# Minibinder design against cofilin 1

A methionine on one of the helices of cofilin 1, a mammalian actin-binding protein, offers a flexible, greasy surface that several side chains of the starting 87-residue minibinder share.

Target sequence: MKVRKSSTPEEVKKRKKAVLFCLSEDKKNIILEEGKEILVGDVGQTVDDPYATFVKMLPDKDCRYALYDATYETKESKKEDLVFIFWAPESAPLKSKMIYASSKDAIKKKLTGIKHELQANCYEEVKDRCTLAEKLGGSAVISLEGKPL

Starting binder: GEEALLIIRSPKDPLEQMMRGLDPDAREVLLAILEGDSDDDEVIERAFMRALRREARGFRSKREAYEYYRRHFRFPEIERELREFLQ

Modelled complex:
Amino acid sequence: MKVRKSSTPEEVKKRKKAVLFCLSEDKKNIILEEGKEILVGDVGQTVDDPYATFVKMLPDKDCRYALYDATYETKESKKEDLVFIFWAPESAPLKSKMIYASSKDAIKKKLTGIKHELQANCYEEVKDRCTLAEKLGGSAVISLEGKPL
Amino acid sequence: GEEALLIIRSPKDPLEQMMRGLDPDAREVLLAILEGDSDDDEVIERAFMRALRREARGFRSKREAYEYYRRHFRFPEIERELREFLQ
Repeated sequence: MKVRKSSTPEEVKKRKKAVLFCLSEDKKNIILEEGKEILVGDVGQTVDDPYATFVKMLPDKDCRYALYDATYETKESKKEDLVFIFWAPESAPLKSKMIYASSKDAIKKKLTGIKHELQANCYEEVKDRCTLAEKLGGSAVISLEGKPL
Repeated sequence: GEEALLIIRSPKDPLEQMMRGLDPDAREVLLAILEGDSDDDEVIERAFMRALRREARGFRSKREAYEYYRRHFRFPEIERELREFLQ
């Protein structure tokens, strides 16, 4: 489903820049993780570096799915693409990794507008902005979130 | 930009509904893991490999099964098992 007229400055500020999904306690549902979001309006206000802030939201001992609305530049233009991230760190329980891996395609089918997908297994991998940049457009990408690569 | 649309639906999807969207081979793996009701990695790994060997007979070759499961279950702790299955 597409939101066609969400273009007022106030509506834009409330858009999600980043969110996390997790399994419910009974492992039967994929839910939004409360308190784990970045709003577009936060960027430049309470959030200086939205990608770094997003990476800090990722737990070291469990899996998550994430949606991250990446703003990036090529030599020709500034772009904005929705990225689906499967966070599966090495320290996560194998059971958790298996449940999330099995459920990934089902959750993706319920989400609209995903342009890129990334699996990350350690903080070093996801902290490296070049990892995401390669998925967004490879060597054509010259900046991510206003920071040169 | 214009196509960057974030739609987050409230979860009302019980495990049943989520599983209906799964590829049949992934569904069998998930069922085996959950049915075992254990958090022990060795138990989980054995359940995964049992499900994989059962479902792999539906693929054209061991290589195709290996590529499928490696793509979907990309974790170091099972990579050895997957390579041995391939051989």

That methionine is M98, and binder residues I33, F48, F73 and I78 gather around it. Nearby, target lysines K95 and K97 form salt bridges with binder D39 and E77. Each candidate below is compared with its parent, the best design up to that point. All structures and binding effects here are computational estimates that experiments would have to confirm.

## E77I

Introduce E77I and the prediction is a large decline in binding. In the parent, this helix 6 glutamate rests against target L94 and pairs with K97. The candidate cannot be placed reliably on the target. Isoleucine offers nonpolar contact but no charge, so the missing salt bridge is a likely cause.

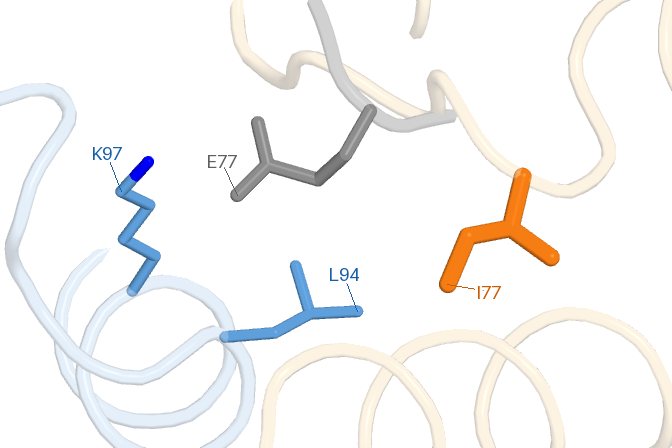
E77I overlaid on the parent's pose near L94 and K97, with the old side chain gray, the new one orange and target residues blue. Throughout, dashed lines are the polar contacts of just the one model drawn; the text follows the consensus of the predictions, so the two can differ.

## G1H/E77L

The model says G1H/E77L greatly weakens the interface, and it finds no dependable binding mode. Binder G1 has no consistent target contact to lose, whereas leucine at 77 again removes the partner of target K97. That fits the previous result, though the histidine may contribute.

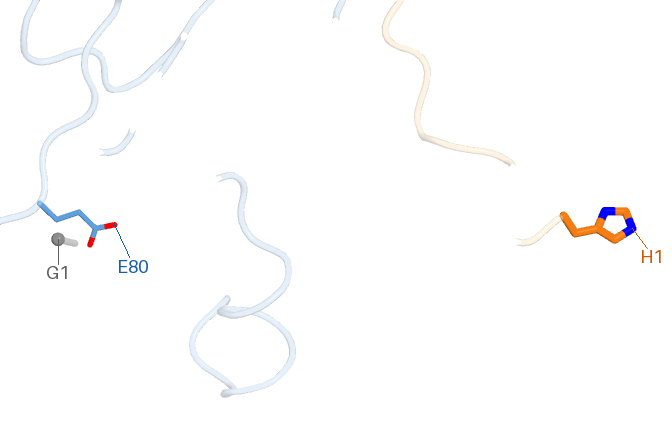
G1H overlaid on the parent's pose, with target E80.

## V29L/F75W

In silico, the affinity of V29L/F75W falls far below the parent's. Binder V29, in helix 3, only grazes target S102, while the loop residue F75 nestles among target F86, K97 and A101. Tryptophan may be too bulky there, but the candidate's placement is too uncertain to tell.

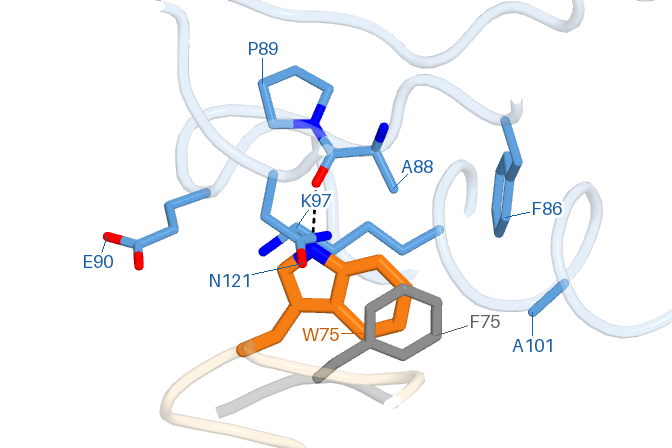
F75W with target F86, A88, P89, E90, K97, A101 and N121.

## I7L/I78T

With I7L/I78T comes a steep drop in predicted binding, again without a trustworthy pose. In the parent, I7 of helix 1 touches target T112, and I78 of helix 6 covers target L94 and M98. A smaller, more polar threonine plausibly suits that greasy patch poorly, although neither mutation is tested alone.

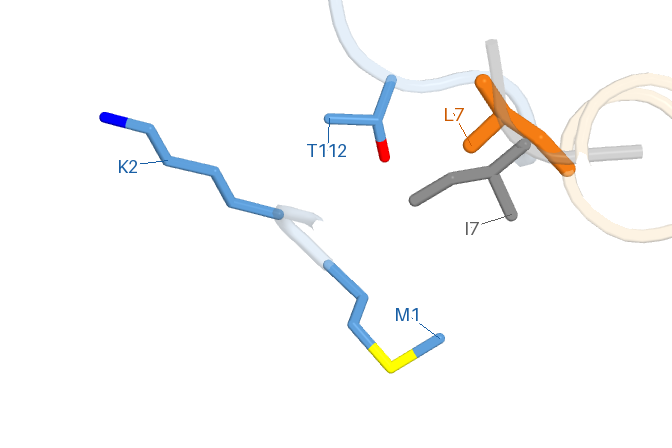
I7L overlaid on the parent's pose, with target M1, K2 and T112.

## L5F/F75Y

According to the model, L5F/F75Y weakens the interface severely. Binder L5, in helix 1, only brushes target K2, L82, T112 and G113. Tyrosine at 75 adds a hydroxyl to a ring lying against target F86 and A101, where it may lack room or a hydrogen-bond partner. No reliable complex emerges to check this.

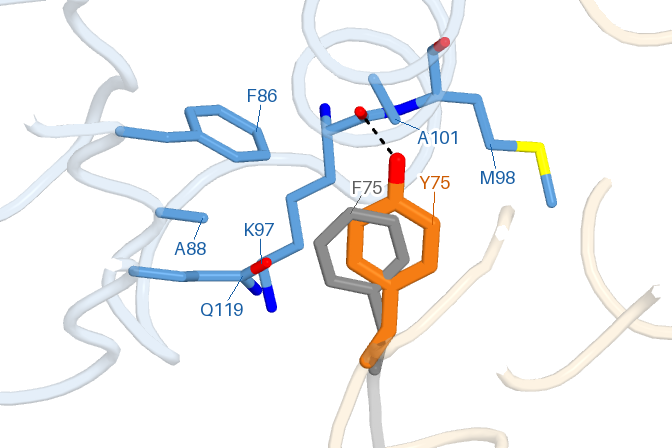
F75Y with target F86, A88, K97, M98, A101 and Q119.

## P11M/F75D

The computed affinity of P11M/F75D declines sharply, and its docking is unresolved. The binder gives up a loop proline that leans on target I31 and trades the F75 ring for a short acid. Despite the nearby target K97, aspartate seems a poor match for F86 and A101. The starting design remains the parent.

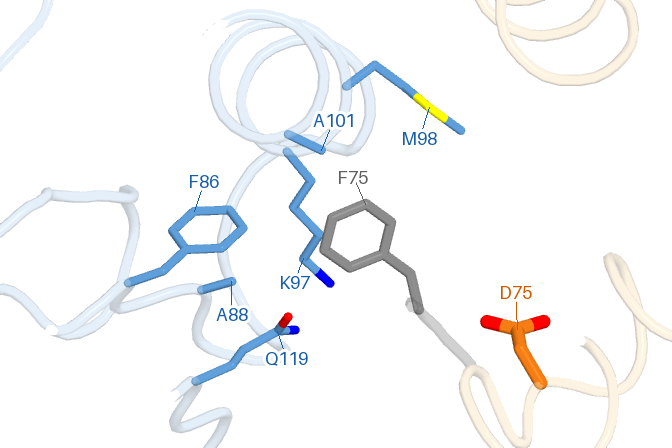
F75D overlaid on the parent's pose, with target F86, A88, K97, M98, A101 and Q119.

## D13I/M18L

Introduce D13I/M18L and predicted binding improves greatly. Binder D13, in the loop after helix 1, only skims target N29. As isoleucine it contacts target I107 and forms a backbone-to-backbone hydrogen bond with the strand residue I30. In helix 2, M18 touches target I30, whereas L18 reaches A106, I107 and K110.

Binder P11 also gains a backbone bond with target L32, and K12 settles against N29 and I31. The pair appears to secure the loop along the strand while covering nonpolar helix surface, though the credit cannot be divided. This candidate becomes the parent.

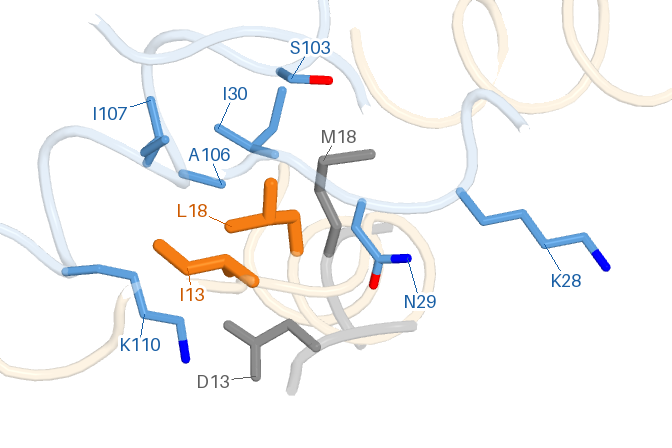
M18L and D13I with target K28, N29, I30, S103, A106, I107 and K110.

## K12G/G36V

The model says K12G/G36V strengthens the interface. Binder K12 gives up its contacts with target N29 and I31, and the glycine just grazes I30 and I31. Loop position 36, previously without a lasting contact, now hydrogen-bonds through its backbone to target K95.

Meanwhile, binder P11 loses its bond to target L32, and binder I33 its contact with I99. Valine may hold its loop in a useful shape, but the contacts do not fully explain the net gain. Both mutations carry forward.

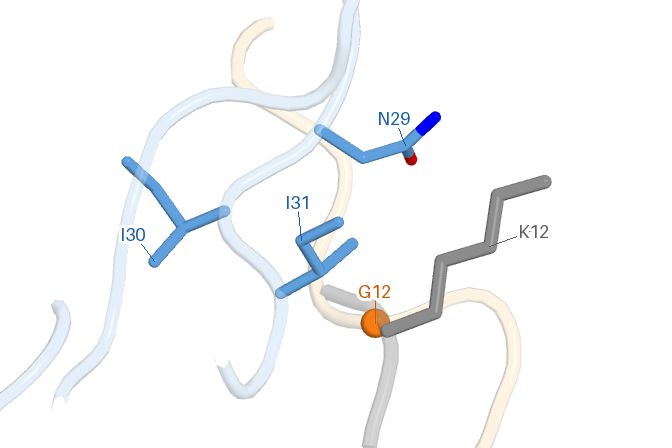
K12G with target N29, I30 and I31.

## L18R/V36L

In silico, L18R/V36L binds far more weakly than the parent. Binder L18 contacts target I30, S103, A106 and I107. Arginine keeps I30 and A106 and hydrogen-bonds to the backbone of K27, but leaves S103 and I107, while binder L15 loses target L23 and I30.

Leucine at 36 retains the backbone bond to target K95, and binder S38 adds another. The likelier problem is a charge disrupting the nonpolar cluster, which the new hydrogen bonds do not offset.

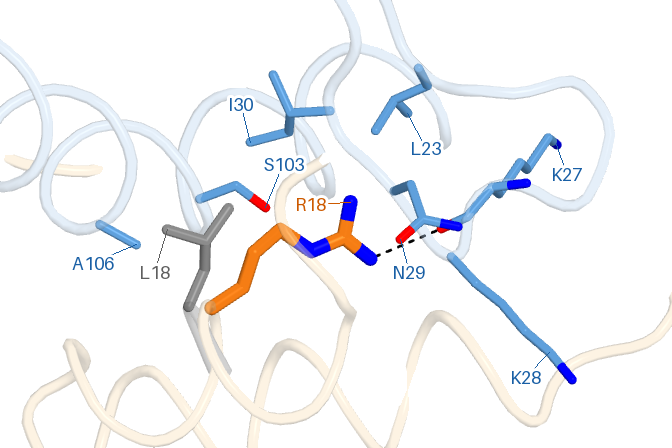
L18R with target L23, K27, K28, N29, I30, S103 and A106.

## I7Y/L30F

Make I7Y/L30F and the predicted result is weaker binding. Binder I7 has no persistent contact in this parent, and tyrosine only brushes target K110. In helix 3, binder L30 lies against target M98 and S102, while phenylalanine contacts I99 and S102. Losing M98 may matter, but the tyrosine could share the blame.

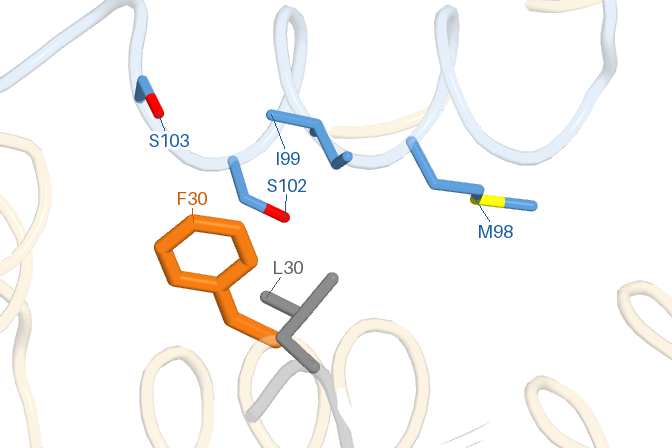
L30F with target M98, I99, S102 and S103.

## G12A/L15F

The model has G12A/L15F weakening the interface substantially. Alanine at 12 contacts target N29. Phenylalanine at 15, in helix 2, keeps the leucine's contacts with target L23, K28, I30 and I99 and its backbone bond with K28, and adds K27. These contacts do not explain the decline. Crowding by the ring or lost glycine flexibility are possibilities.

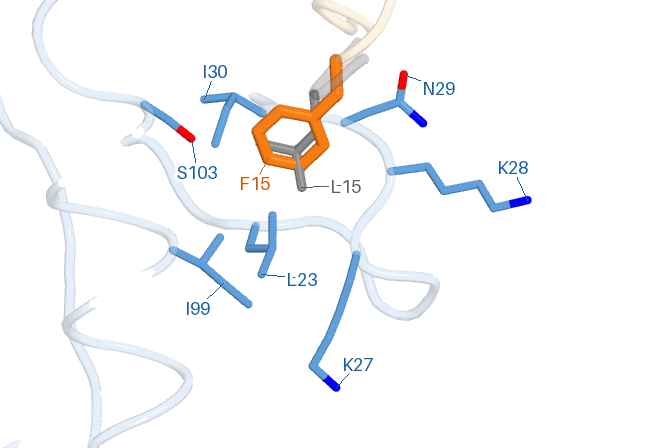
L15F with target L23, K27, K28, N29, I30, I99 and S103.

## S38W/F75Y

Computed affinity for S38W/F75Y is far below the parent's. Loop residue S38 hardly reaches target K95, while tryptophan spreads across L23, K27, K95, S96 and I99. The binder shifts on the target, and Y75 keeps K97 and A101 but loses the phenylalanine's contacts with L94 and M98. Either mutation could be responsible, and the tryptophan's added surface does not rescue the pair.

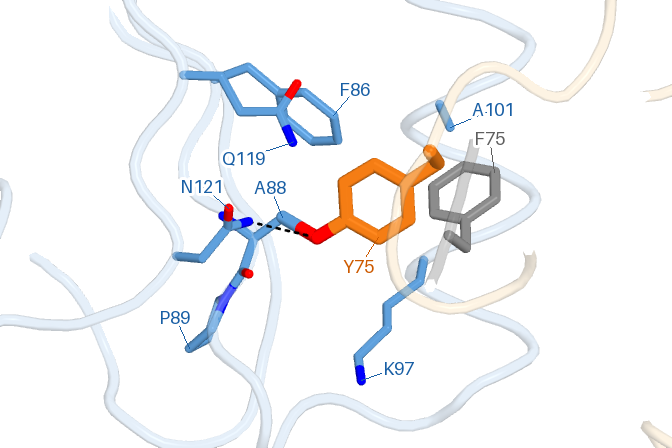
F75Y with the parent overlaid on the new pose, showing target F86, A88, P89, K97, A101, Q119 and N121.

## E3R

Introduce E3R and predicted binding hardly shifts. Binder E3, in helix 1, has no stable target contact, and arginine only grazes target E80. The charges are complementary, but the encounter is probably too fleeting to count. The mutation is not kept.

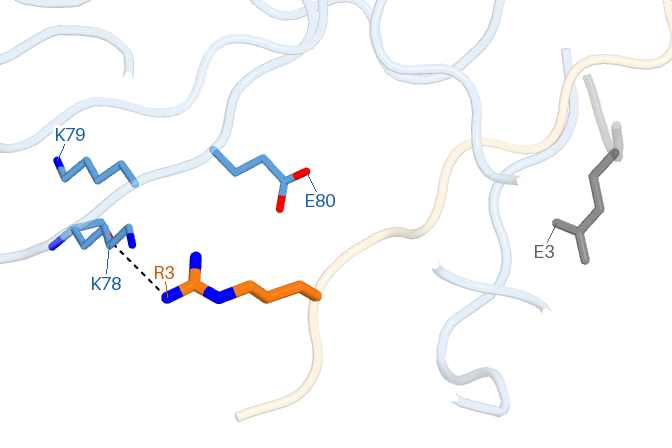
E3R with the parent overlaid on the new pose, showing target K78, K79 and E80.

## L15P/E77I

The model says L15P/E77I badly weakens the interface. Proline at 15 retains contact with target K28 but loses L23, I30, I99 and the backbone bond, consistent with its lack of an amide hydrogen. Isoleucine at 77 loses both target L94 and the K97 salt bridge. Binder L18 and L22 also slip off target I107 and S102, respectively. Both mutations plausibly contribute.

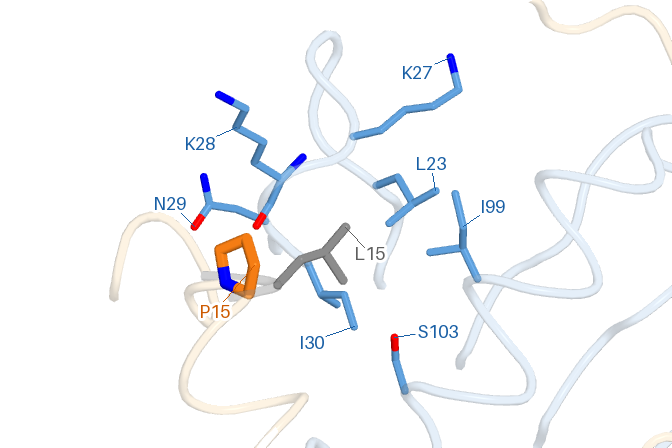
L15P with target L23, K27, K28, N29, I30, I99 and S103.

## A26L

In silico, the affinity of A26L improves over the parent's. Binder A26, in helix 3, makes no regular target contact, and leucine only just reaches target S102. So light a touch hardly explains the gain. The larger side chain may fill space at the interface rim or steady the binder's fold. A26L joins the parent.

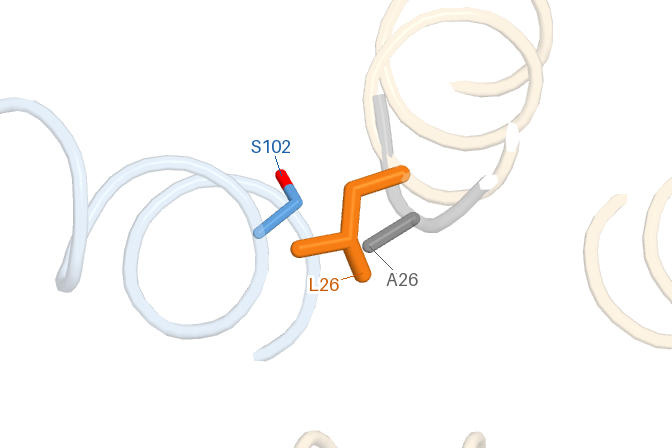
A26L with the parent overlaid on the new pose, showing target S102.

## E2L/A4P

With E2L/A4P, predicted binding stays about the same. In helix 1, binder E2 merely skims target R15, whereas leucine contacts K16, L67, D69 and L82 and makes a backbone bond with K16. Position 4 remains marginal near target T112, and binder L5 gains target L67. The added contacts may be offset by proline distorting the helix. Neither mutation is retained.

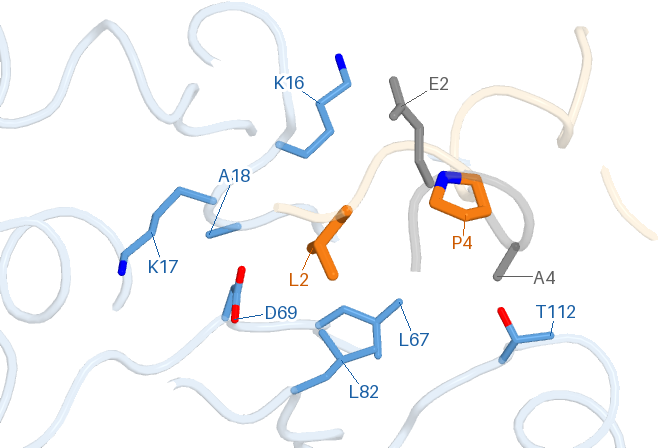
E2L and A4P with target K16, K17, A18, L67, D69, L82 and T112.

## P14S

The model says P14S leaves the interface essentially intact. Proline and serine at this loop position both sit loosely beside target K28 and N29, suggesting that the ring is dispensable. Elsewhere, binder F75 gains target M98, and E77 loses its nonpolar contact with K97. The parent is unchanged.

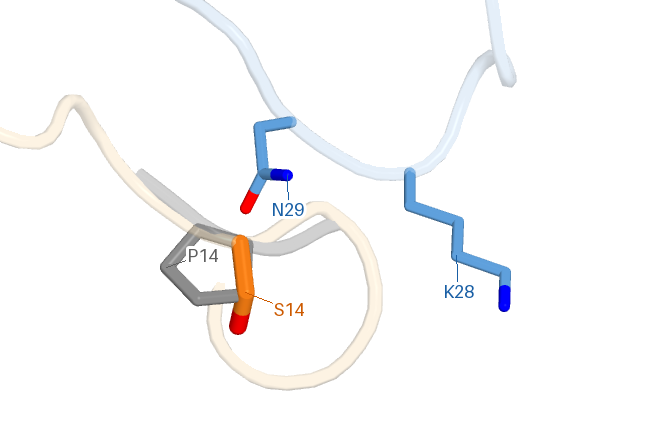
P14S with target K28 and N29.

## D39E

The computed affinity of D39E is on par with the parent's. The longer acid preserves this loop's salt bridge to target K95 and adds one to K27. Exposure to water and greater side-chain flexibility may cancel the benefit. D39E is not carried forward.

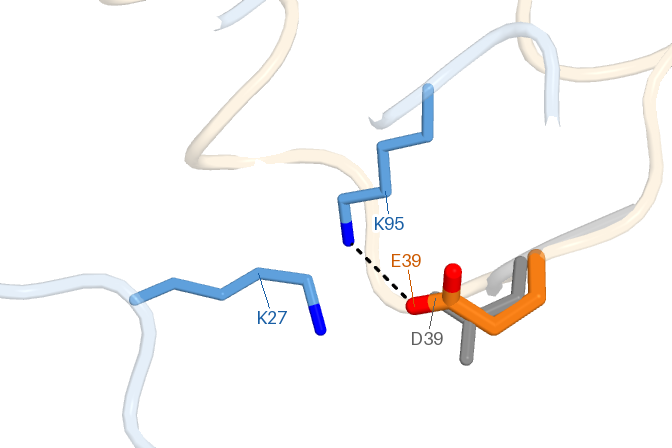
D39E with target K27 and K95.

## What cofilin 1 wants from a binder

The best design is K12G/D13I/M18L/A26L/G36V. It has a confidently modelled interface and is predicted to bind far better than the starting design.

Final binder: GEEALLIIRSPGIPLEQLMRGLDPDLREVLLAILEVDSDDDEVIERAFMRALRREARGFRSKREAYEYYRRHFRFPEIERELREFLQ

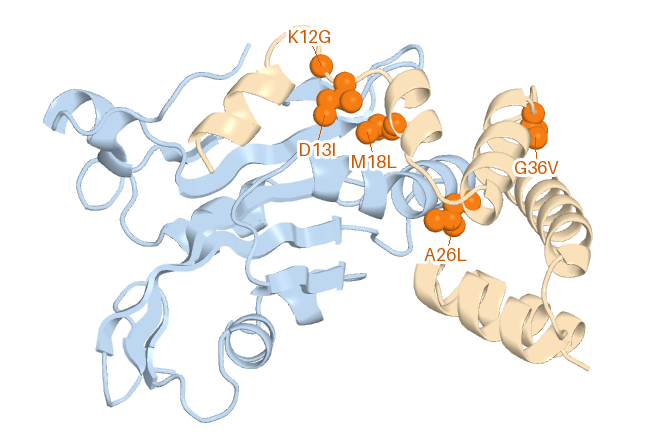
The final complex, with the target pale blue, the binder pale orange and side chains that differ from the start as orange spheres.

The predictions favor nonpolar coverage of target L94, M98 and I99, supplied by binder L30, I33, L34, I44, F48, F73 and I78. Beside these, phenylalanine is preferred at binder 75, against target F86, A88, K97 and A101. Every candidate with tryptophan, tyrosine or aspartate there fares much worse, though each carries a second mutation.

The other main patch favors aliphatic side chains. Binder I13 and L15 make backbone bonds with target I30 and K28, L15 also covers L23 and I30, and L18 meets A106, I107 and K110. Leucine at binder 26 helps too, for less clear reasons.

Around the rim, the model favors an acid at binder 77 for target K97. Target K95 accepts either aspartate or glutamate at binder 39, along with a backbone bond from V36, which is carried together with G12.

The changes to avoid are a hydrophobic replacement for binder E77 and, on the evidence of paired mutations, arginine at 18, threonine at 78, proline at 15, and aromatic rings at 15, 30 or 38. Extra contacts at the binder's N-terminus and an additional salt bridge from position 39 bring no clear predicted gain.